The target is an archaeal ferredoxin, with this sequence: MVIEKKIYRVVYSKEKCISAFTCVAFYGDRWAINNDDNKADLIGGKEESPGIWTTEFTEDELELFYKSAEVCPVFAIEIYEKDSGKKIFPVE

The starting binder is an antibody Fv, numbered sequentially along each of its chains, VH and VL: VH: EVQLVESGGGLVQPGGSLRLSCAASGFTFSDYGIHWVRQAPGKGLEWVASIILYLGATSYADSVKGRFTISADTSKNTAYLQMNSLRAEDTAVYYCARDMNRREGGVIIPLYYLAYWGQGTLVTVSS VL: DIQMTQSPSSLSASVGDRVTITCRASQSIRNYLAWYQQKPGKAPKLLIYSASSLQSGVPSRFSGSRSGTDFTLTISSLQPEDFATYYCQQAVSVFATFGQGTKVEIK

Computed backbone of the complex, before any changes:
């Protein structure tokens, strides 16, 4: 019997952030306010290209990452399933 | 009853400083954002600065950034606006206002509707 | 930054008239829009939040609506106490950007 955790990937487009701070309010362990530019930063994220921040996470964090993305009033935060590339959020 | 009372306005020369106070009552002070909005004589409303205590956030309009500092003393339920390097264009009635929120799963989510306002305090900057 | 364009800048109307004020956002703000009333020498008063929700204690003759980035405040039957300046405000971000205001004068 093998238990396998799914891996997800969050993609944060910082240029889209409008300083609503709802993601920080909901998931403050992974989202922080940057008072220099008044935008959210992804804690533990890496900048894959200018303004595009990503990190991988296991299914244990999916509920909170999903809620933080959903509560953002713009589509600044996207979530993908790593292996399949399936877009989890936003739902189309 | 939610109340907000501004104080500390007055006449000051250009380059001077003032500190405005916003004394709050009737709500849990740390659960809401406090916002300063000003209105120059005969003009519209201009947002100045915000403090969102439960997020640890302070934000400023570009016109005041570097000159004004917003802070709060939760033991006194009071927000402050420290205004330095004042200019004639800072002449206005300064209002403090409290926003709204919603709760979801024990989390406070900000809603930036300015539901309650103080009476305002006049700041005059004249040469 | 989000800009709020309000029209008209002023209007004159009679008691009993239906009055409409519009506000346009420079980008989508979803339904995160507020309307305020301000009488001379007084602080603004919140009328409408979430584009169409009436604040407690506000008369039902006030209503708000949204079509895309266009928002409307309607006073169904203007009363003498409705002489005031009205402001819209985007509430999608901490930067509480206001429209320029609409002065409503009673004939």
């Amino acid at each position: 019997m093998v238990i396998e955790k799914k891996i997800y990937r969050v993609v944060y487009s910082k240029e889209k952030c409008i300083s609503a701070f709802t993601c920080v309010a909901f998931y403050g362990d992974r989202w922080a306010i940057n008072n220099d530019d008044n935008k959210a930063d992804l804690i533990g994220g890496k900048e894959e290209s200018p303004g595009i921040w990503t990190t991988e996470f296991t299914e244990d964090e999916l509920e909170l990452f999903y809620k933080s993305a959903e509560v953002c009033p713009v589509f600044a935060i996207e979530i993908y399933e790593k292996d399949s590339g399936k877009k989890i959020f936003p739902v189309e | 009853e939610v109340q907000l009372v501004e104080s500390g306005g007055g006449l000051v020369q250009p380059g001077g400083s003032l500190r405005l106070s916003c004394a709050a009552s009737g709500f849990t002070f740390s659960d809401y954002g406090i916002h300063w909005v000003r209105q120059a004589p005969g003009k519209g409303l201009e947002w100045v600065a915000s403090i969102i205590l439960y997020l640890g956030a302070t934000s400023y309009a570009d016109s005041v950034k570097g000159r004004f500092t917003i802070s709060a003393d939760t033991s006194k339920n009071t927000a402050y606006l420290q205004m330095n390097s004042l200019r004639a264009e800072d002449t206005a009635v300064y209002y403090c206002a409290r926003d709204m929120n919603r709760r979801e799963g024990g989390v406070i989510i900000p809603l930036y509707y300015l539901a309650y306002w103080g009476q305002g305090t006049l700041v005059t900057v004249s040469s | 930054d989000i800009q709020m364009t309000q029209s008209p800048s002023s209007l004159s109307a009679s008691v009993g008239d239906r009055v409409t004020i519009t506000c346009r956002a420079s980008q989508s703000i979803r339904n995160y829009l507020a309307w305020y009333q301000q009488k001379p020498g007084k602080a603004p008063k919140l009328l409408i939040y979430s584009a169409s929700s009436l604040q407690s204690g506000v008369p039902s003759r006030f209503s708000g609506s949204r079509s895309g980035t266009d928002f409307t405040l309607t006073i169904s039957s203007l009363q003498p106490e409705d002489f005031a300046t009205y402001y819209c405000q985007q509430a999608v971000s901490v930067f509480a950007t206001f429209g320029q205001g609409t002065k409503v004068e009673i004939k």

Nothing here comes from a binding experiment: every structure and every outcome is a prediction.

What would you expect from changing VH arginine 102 to glycine?

Result: Much weaker predicted binding. This CDR-H3 arginine only grazes the target's Val71, but the effects spread. VH Glu104 loses its salt bridge to the target's Lys67, and both it and VH Ile109 leave the target's Phe26. New contacts with the target's Asn35 and Ala25 do not compensate. Glycine may make the loop too flexible to hold its shape.

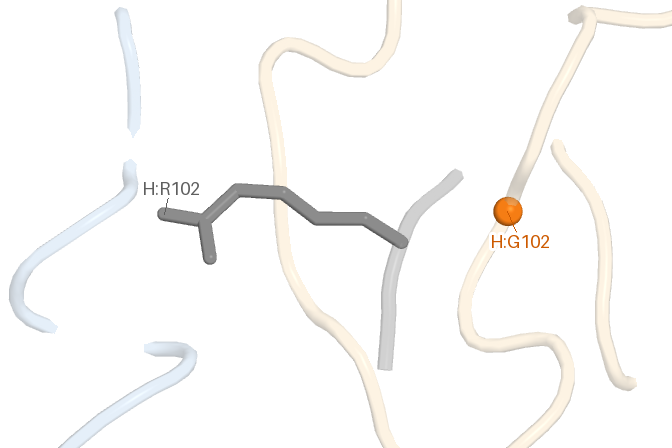
VH arginine 102 to glycine, with the old binder laid onto the new pose, the old side chain gray and the new residue orange; target residues, blue in these close-ups, are too distant to appear here. The close-ups each come from a single predicted structure, whose polar contacts are dashed; only those that persist from model to model count as bonds in the text.

Is a variant with VH arginine 102 to serine a stronger or a weaker binder than the best design so far?

Result: Neither; predicted binding is about the same. Serine also makes no lasting contact with the target, yet the neighboring CDR-H3 contacts survive. The arginine side chain seems dispensable, which suggests that glycine's problem lies in the backbone.

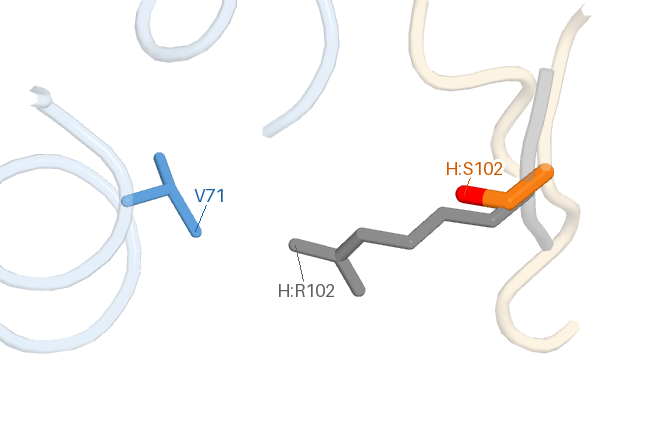
VH arginine 102 to serine, with the target's Val71.

Do VH isoleucine 109 to proline and VL arginine 30 to lysine together make the binder stickier?

Result: No, it is predicted to be far less sticky. The proline touches the target's Thr22 instead of Phe26, and VH Glu104 again loses the target's Phe26 and Lys67. The lysine still rests against the target's Pro73 but lacks the arginine's hydrogen bond to that backbone. Proline may distort CDR-H3, though either substitution could be responsible.

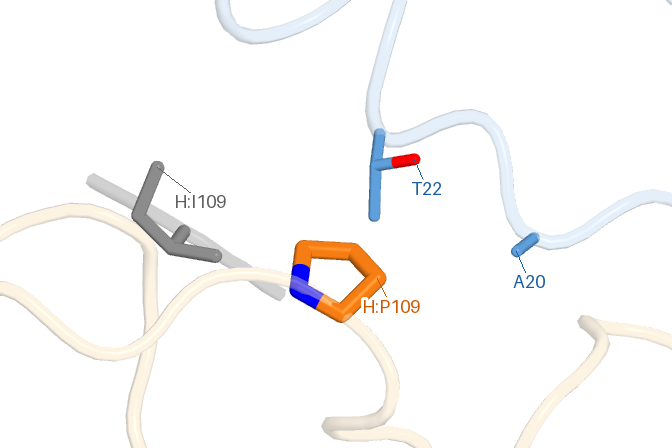
VH isoleucine 109 to proline, with the old binder laid onto the new pose, beside the target's Ala20 and Thr22.

How should VH valine 107 to isoleucine rank against the best design so far?

Result: Level with it in predicted binding. Both side chains lie against the target's helical residues Ala25 and Phe26. The extra methylene fits but finds no new partner, and the valine stays.

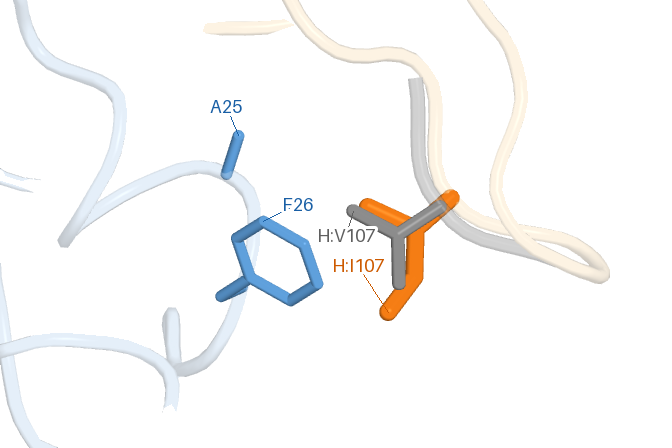
VH valine 107 to isoleucine, with the target's Ala25 and Phe26.

What, if anything, does VH serine 59 to valine do to binding?

Result: It strengthens predicted binding, and the valine is carried forward. The CDR-H2 serine only brushes the target's Phe21 and Asn38, whereas valine settles against Asn38, on a strand. Its branched, nonpolar side chain probably fills space that serine leaves open.

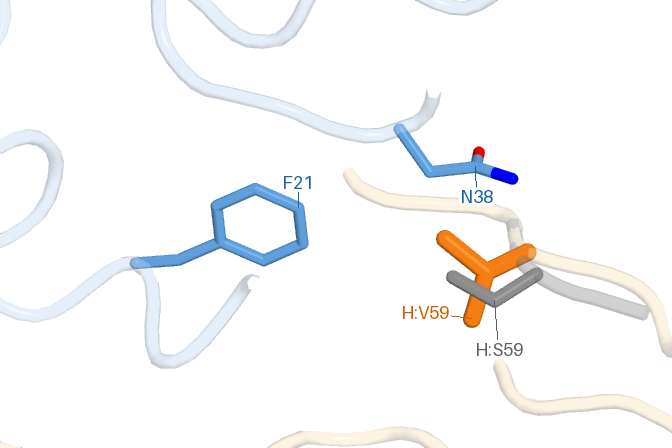
VH serine 59 to valine, with the target's Phe21 and Asn38.

What would you expect from VH tyrosine 112 to phenylalanine?

Result: Weaker predicted binding. The ring still sits against the target's Ala20, but without the hydroxyl it cannot hydrogen bond to that residue's backbone. VH Leu55 and Val59 gain contact with the target's Phe21, which apparently does not make up for the lost bond.

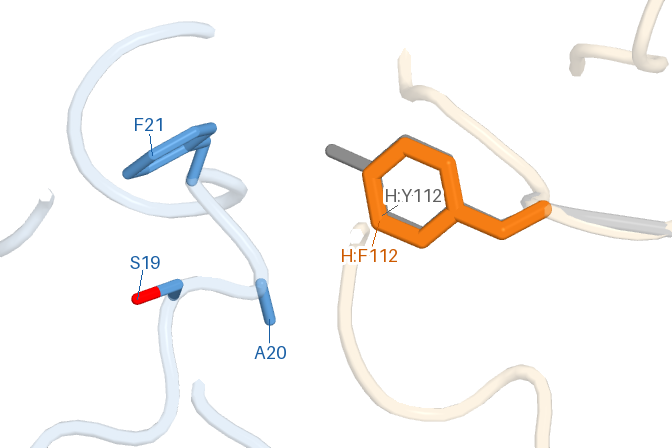
VH tyrosine 112 to phenylalanine, with the target's Ser19, Ala20 and Phe21.

Does VH glycine 56 to aspartate give a stronger binder or a weaker one?

Result: Neither; the two are predicted to bind about equally. Neither residue keeps up any contact with the target, so the added charge has no evident partner. The glycine stays.

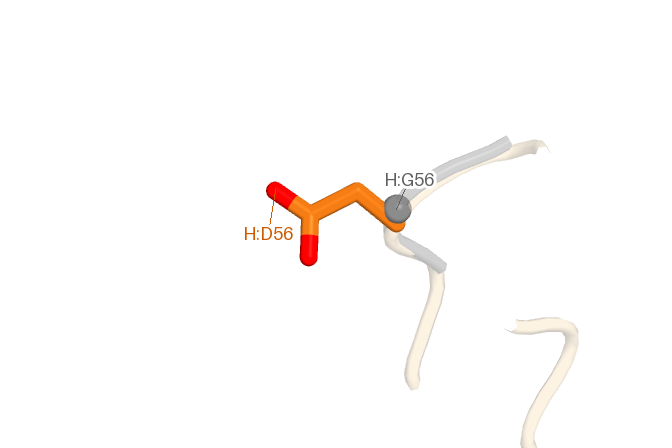
VH glycine 56 to aspartate, with no target residue near enough to draw.

Does VL valine 92 to threonine make the binder stickier?

Result: No, it is much less sticky in the prediction. Both residues touch the target's Ile18 and Pro73, so the contacts alone do not explain the drop. Threonine has nearly valine's shape but trades a methyl for a hydroxyl. A plausible cost is burying that polar group between two nonpolar side chains.

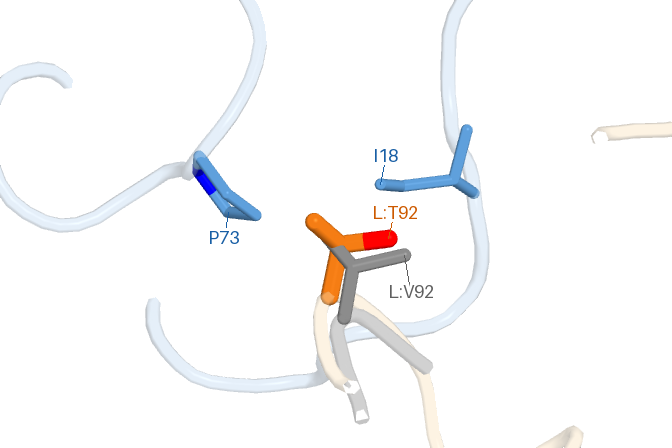
VL valine 92 to threonine, with the target's Ile18 and Pro73.

Where does VH leucine 55 to tyrosine rank against the best design so far?

Result: Far below it in predicted binding. Tyrosine keeps the leucine's contact with the target's Ala25 and adds one with Phe21, so no lost contact accounts for this. The large, rigid ring and its hydroxyl may fit this nonpolar patch poorly. Touching more of the target is not always a gain.

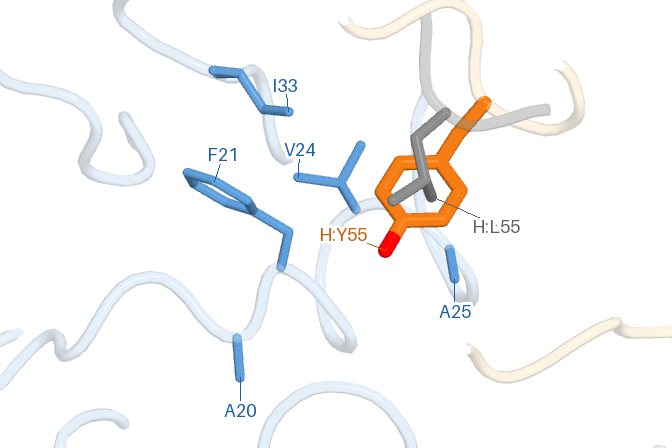
VH leucine 55 to tyrosine, with the target's Phe21, Val24, Ala25 and Ile33 among its neighbors.

What do VH alanine 57 to glycine and VH isoleucine 109 to alanine together do to binding?

Result: They strengthen predicted binding, and both are carried forward. Their own contacts hardly change: VH position 57 still skims the target's Ile33, and VH Ala109 still meets the target's Phe26. The gains are elsewhere, as VH Leu55 reaches the target's Val24 and Ile33 and VH Thr58 hydrogen bonds to its Asn35. Smaller residues may let the loops sit closer, but neither substitution can be credited alone.

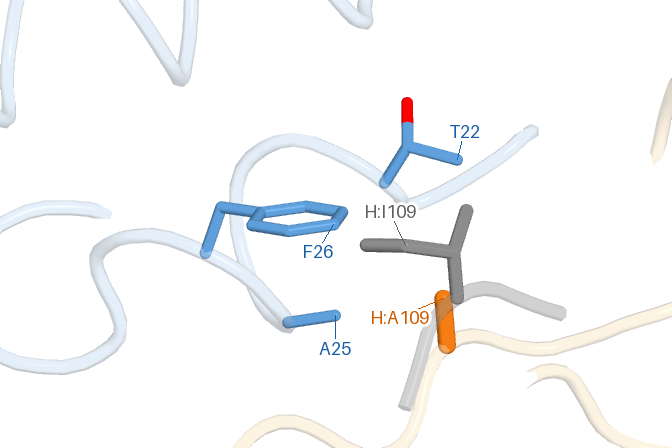
VH isoleucine 109 to alanine, with the target's Thr22, Ala25 and Phe26.

What would you expect from VH isoleucine 108 to tyrosine?

Result: Weaker binding is predicted. Both residues make only glancing contact with the target's Ala25, so the interface offers no clear explanation. The isoleucine may matter more to the shape of CDR-H3 itself.

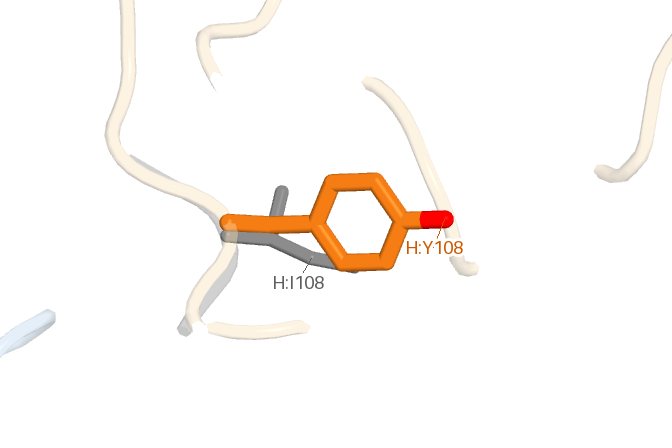
VH isoleucine 108 to tyrosine, with no target residue close enough to show.

Is the binder stronger or weaker with VH isoleucine 108 to threonine?

Result: Much weaker, as modelled. The faint contact shifts from the target's Ala25 to Phe26, too small a change to explain the loss. Since a larger aromatic and a smaller polar residue both do worse, the loop may rely on isoleucine's branched, wholly nonpolar side chain for support.

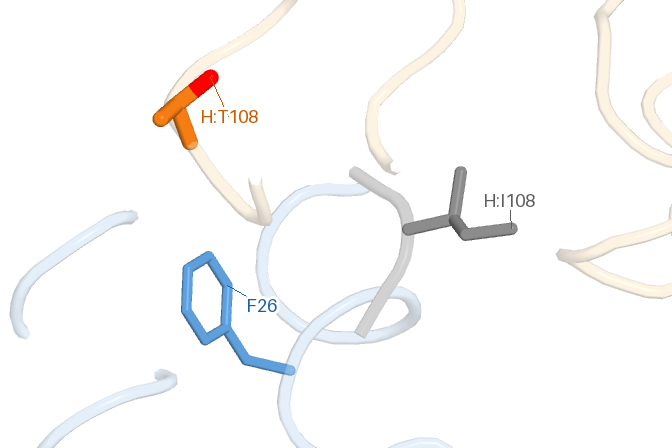
VH isoleucine 108 to threonine, with the old binder laid onto the new pose, near the target's Phe26.

Does VH valine 107 to alanine make the binder stickier?

Result: No, it is predicted to be about equally sticky. Alanine gives up the target's Ala25 but keeps Phe26. Together with the isoleucine trial, this suggests that size matters little here. The valine is retained.

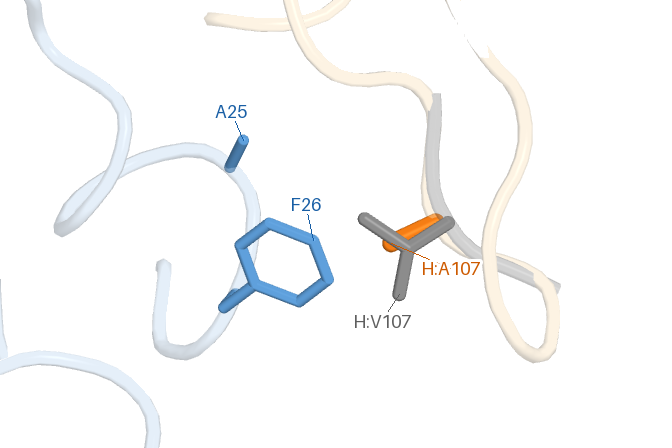
VH valine 107 to alanine, with the target's Ala25 and Phe26.

How does a variant with VH threonine 58 to aspartate and VH tyrosine 112 to asparagine rank against the best design so far?

Result: Far below it in computed binding. The aspartate loses the threonine's hydrogen bond to the target's Asn35, and the asparagine loses the tyrosine's whole hold on the target's Ala20. VH Glu104 also parts from the target's Phe26 and Lys67, and VH Val107 from its Ala25. The earlier phenylalanine trial makes the loss of tyrosine a likely contributor, but the two effects cannot be separated.

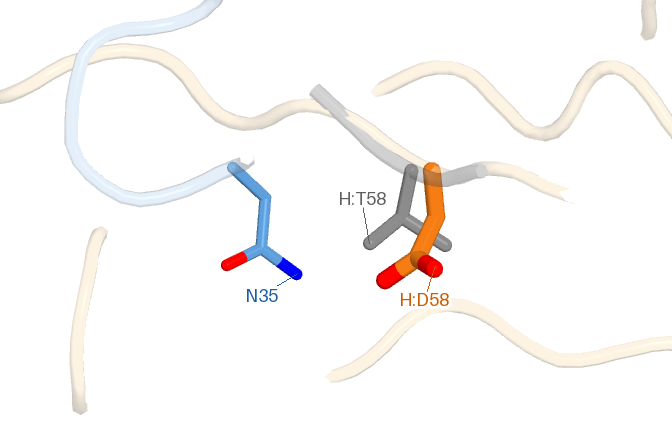
VH threonine 58 to aspartate, with the target's Asn35.

What would VL serine 93 to asparagine do to the strength of binding?

Result: Next to nothing, according to the prediction. The CDR-L3 serine lightly touches the target's loop from Ile18 to Ala20, while asparagine hydrogen bonds to the Ile18 backbone and lies against Ser19. The new bond may merely repay the cost of displacing water. The serine stays.

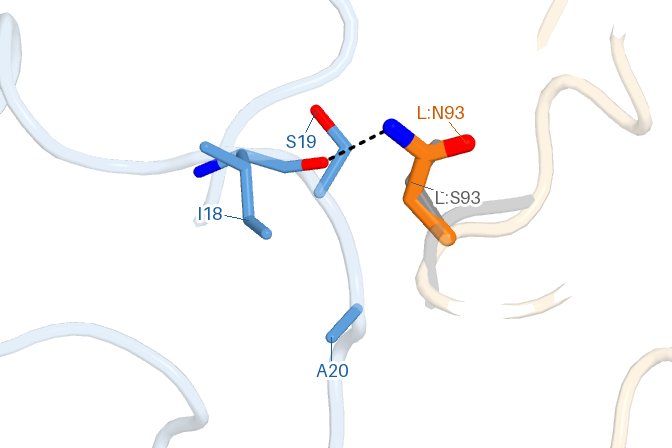
VL serine 93 to asparagine, with the target's Ile18, Ser19 and Ala20.

What would you expect from VL phenylalanine 95 to methionine?

Result: Stronger predicted binding, so the methionine is carried forward. It touches the same target residues, Ser19 and Asn38, and VL Ser93 now hydrogen bonds to the backbone of the target's Ile18. A flexible side chain may let CDR-L3 seat better than a rigid ring does. The new bond is probably not the whole reason, since a similar one brings no gain in the asparagine trial.

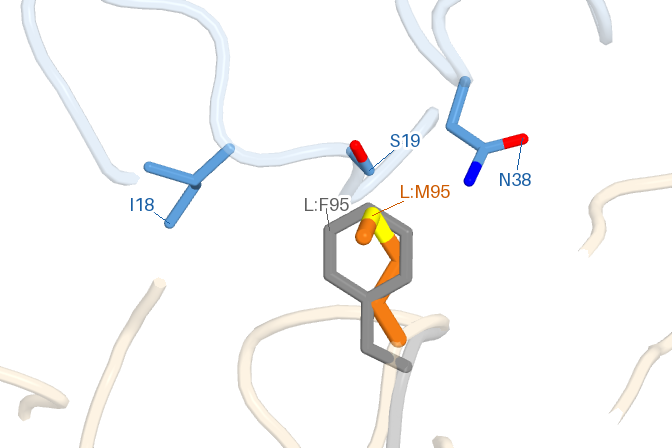
VL phenylalanine 95 to methionine, with the target's Ile18, Ser19 and Asn38.

Do VH valine 107 to tyrosine and VL arginine 30 to histidine give a stronger binder or a weaker one?

Result: Neither; predicted binding is about equal, and the pair is not kept. The tyrosine touches the target's Phe26 but loses Ala25. The histidine preserves the hydrogen bond to the backbone of the target's Pro73, though it no longer lies against that residue. Both positions may be tolerant, or their effects may cancel.

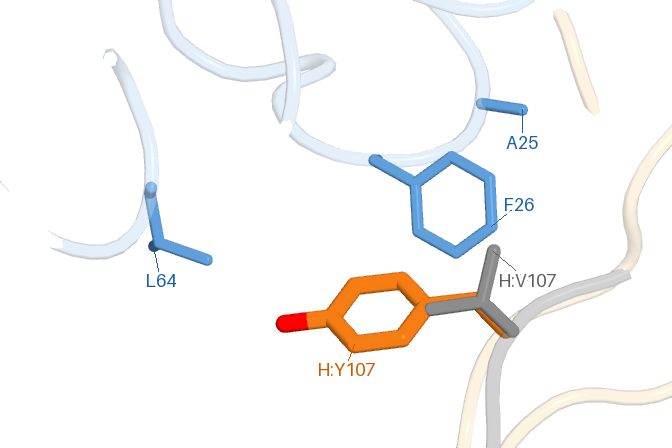
VH valine 107 to tyrosine, with the target's Ala25, Phe26 and Leu64.

The best design overall combines VH alanine 57 to glycine, VH serine 59 to valine, VH isoleucine 109 to alanine and VL phenylalanine 95 to methionine. It is predicted to bind far better than the starting design, with a confidently modelled interface.

Its sequence is: VH: EVQLVESGGGLVQPGGSLRLSCAASGFTFSDYGIHWVRQAPGKGLEWVASIILYLGGTVYADSVKGRFTISADTSKNTAYLQMNSLRAEDTAVYYCARDMNRREGGVIAPLYYLAYWGQGTLVTVSS VL: DIQMTQSPSSLSASVGDRVTITCRASQSIRNYLAWYQQKPGKAPKLLIYSASSLQSGVPSRFSGSRSGTDFTLTISSLQPEDFATYYCQQAVSVMATFGQGTKVEIK

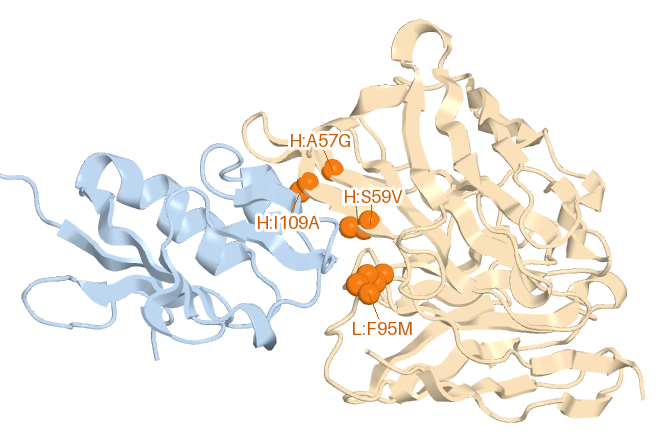
The final complex, with the target pale blue, the binder pale orange and the side chains that differ from the start as orange spheres.

Against this ferredoxin, the predictions favor nonpolar side chains of moderate size: VL Val92 against the target's Ile18 and Pro73, VL Met95 against its Ser19 and Asn38, VH Val59 against its Phe21 and Asn38, and VH Leu55 against its Val24, Ala25 and Ile33. Over the target's Phe26, alanine is enough at VH position 107 or 109.

They also favor hydrogen bonds to the backbone of the target's loops. VH Tyr112 needs its hydroxyl for the target's Ala20, while VL Arg30, Ser93 and Val94 bond to the target's Pro73, Ile18 and Ser19, respectively. VH Thr58 and the framework residues VH Tyr60 and Lys65 add bonds to the target's Asn35, Asn38 and Asp36. The salt bridge from VH Glu104 to the target's Lys67 looks worth protecting: it is never tested directly, but each variant that loses it is predicted to bind far more weakly.

The predictions argue against a polar threonine at VL position 92 and a bulky tyrosine at VH position 55. They also warn against glycine at VH position 102, replacing VH Ile108 with tyrosine or threonine, and possibly proline at VH position 109, all of which may unsettle CDR-H3.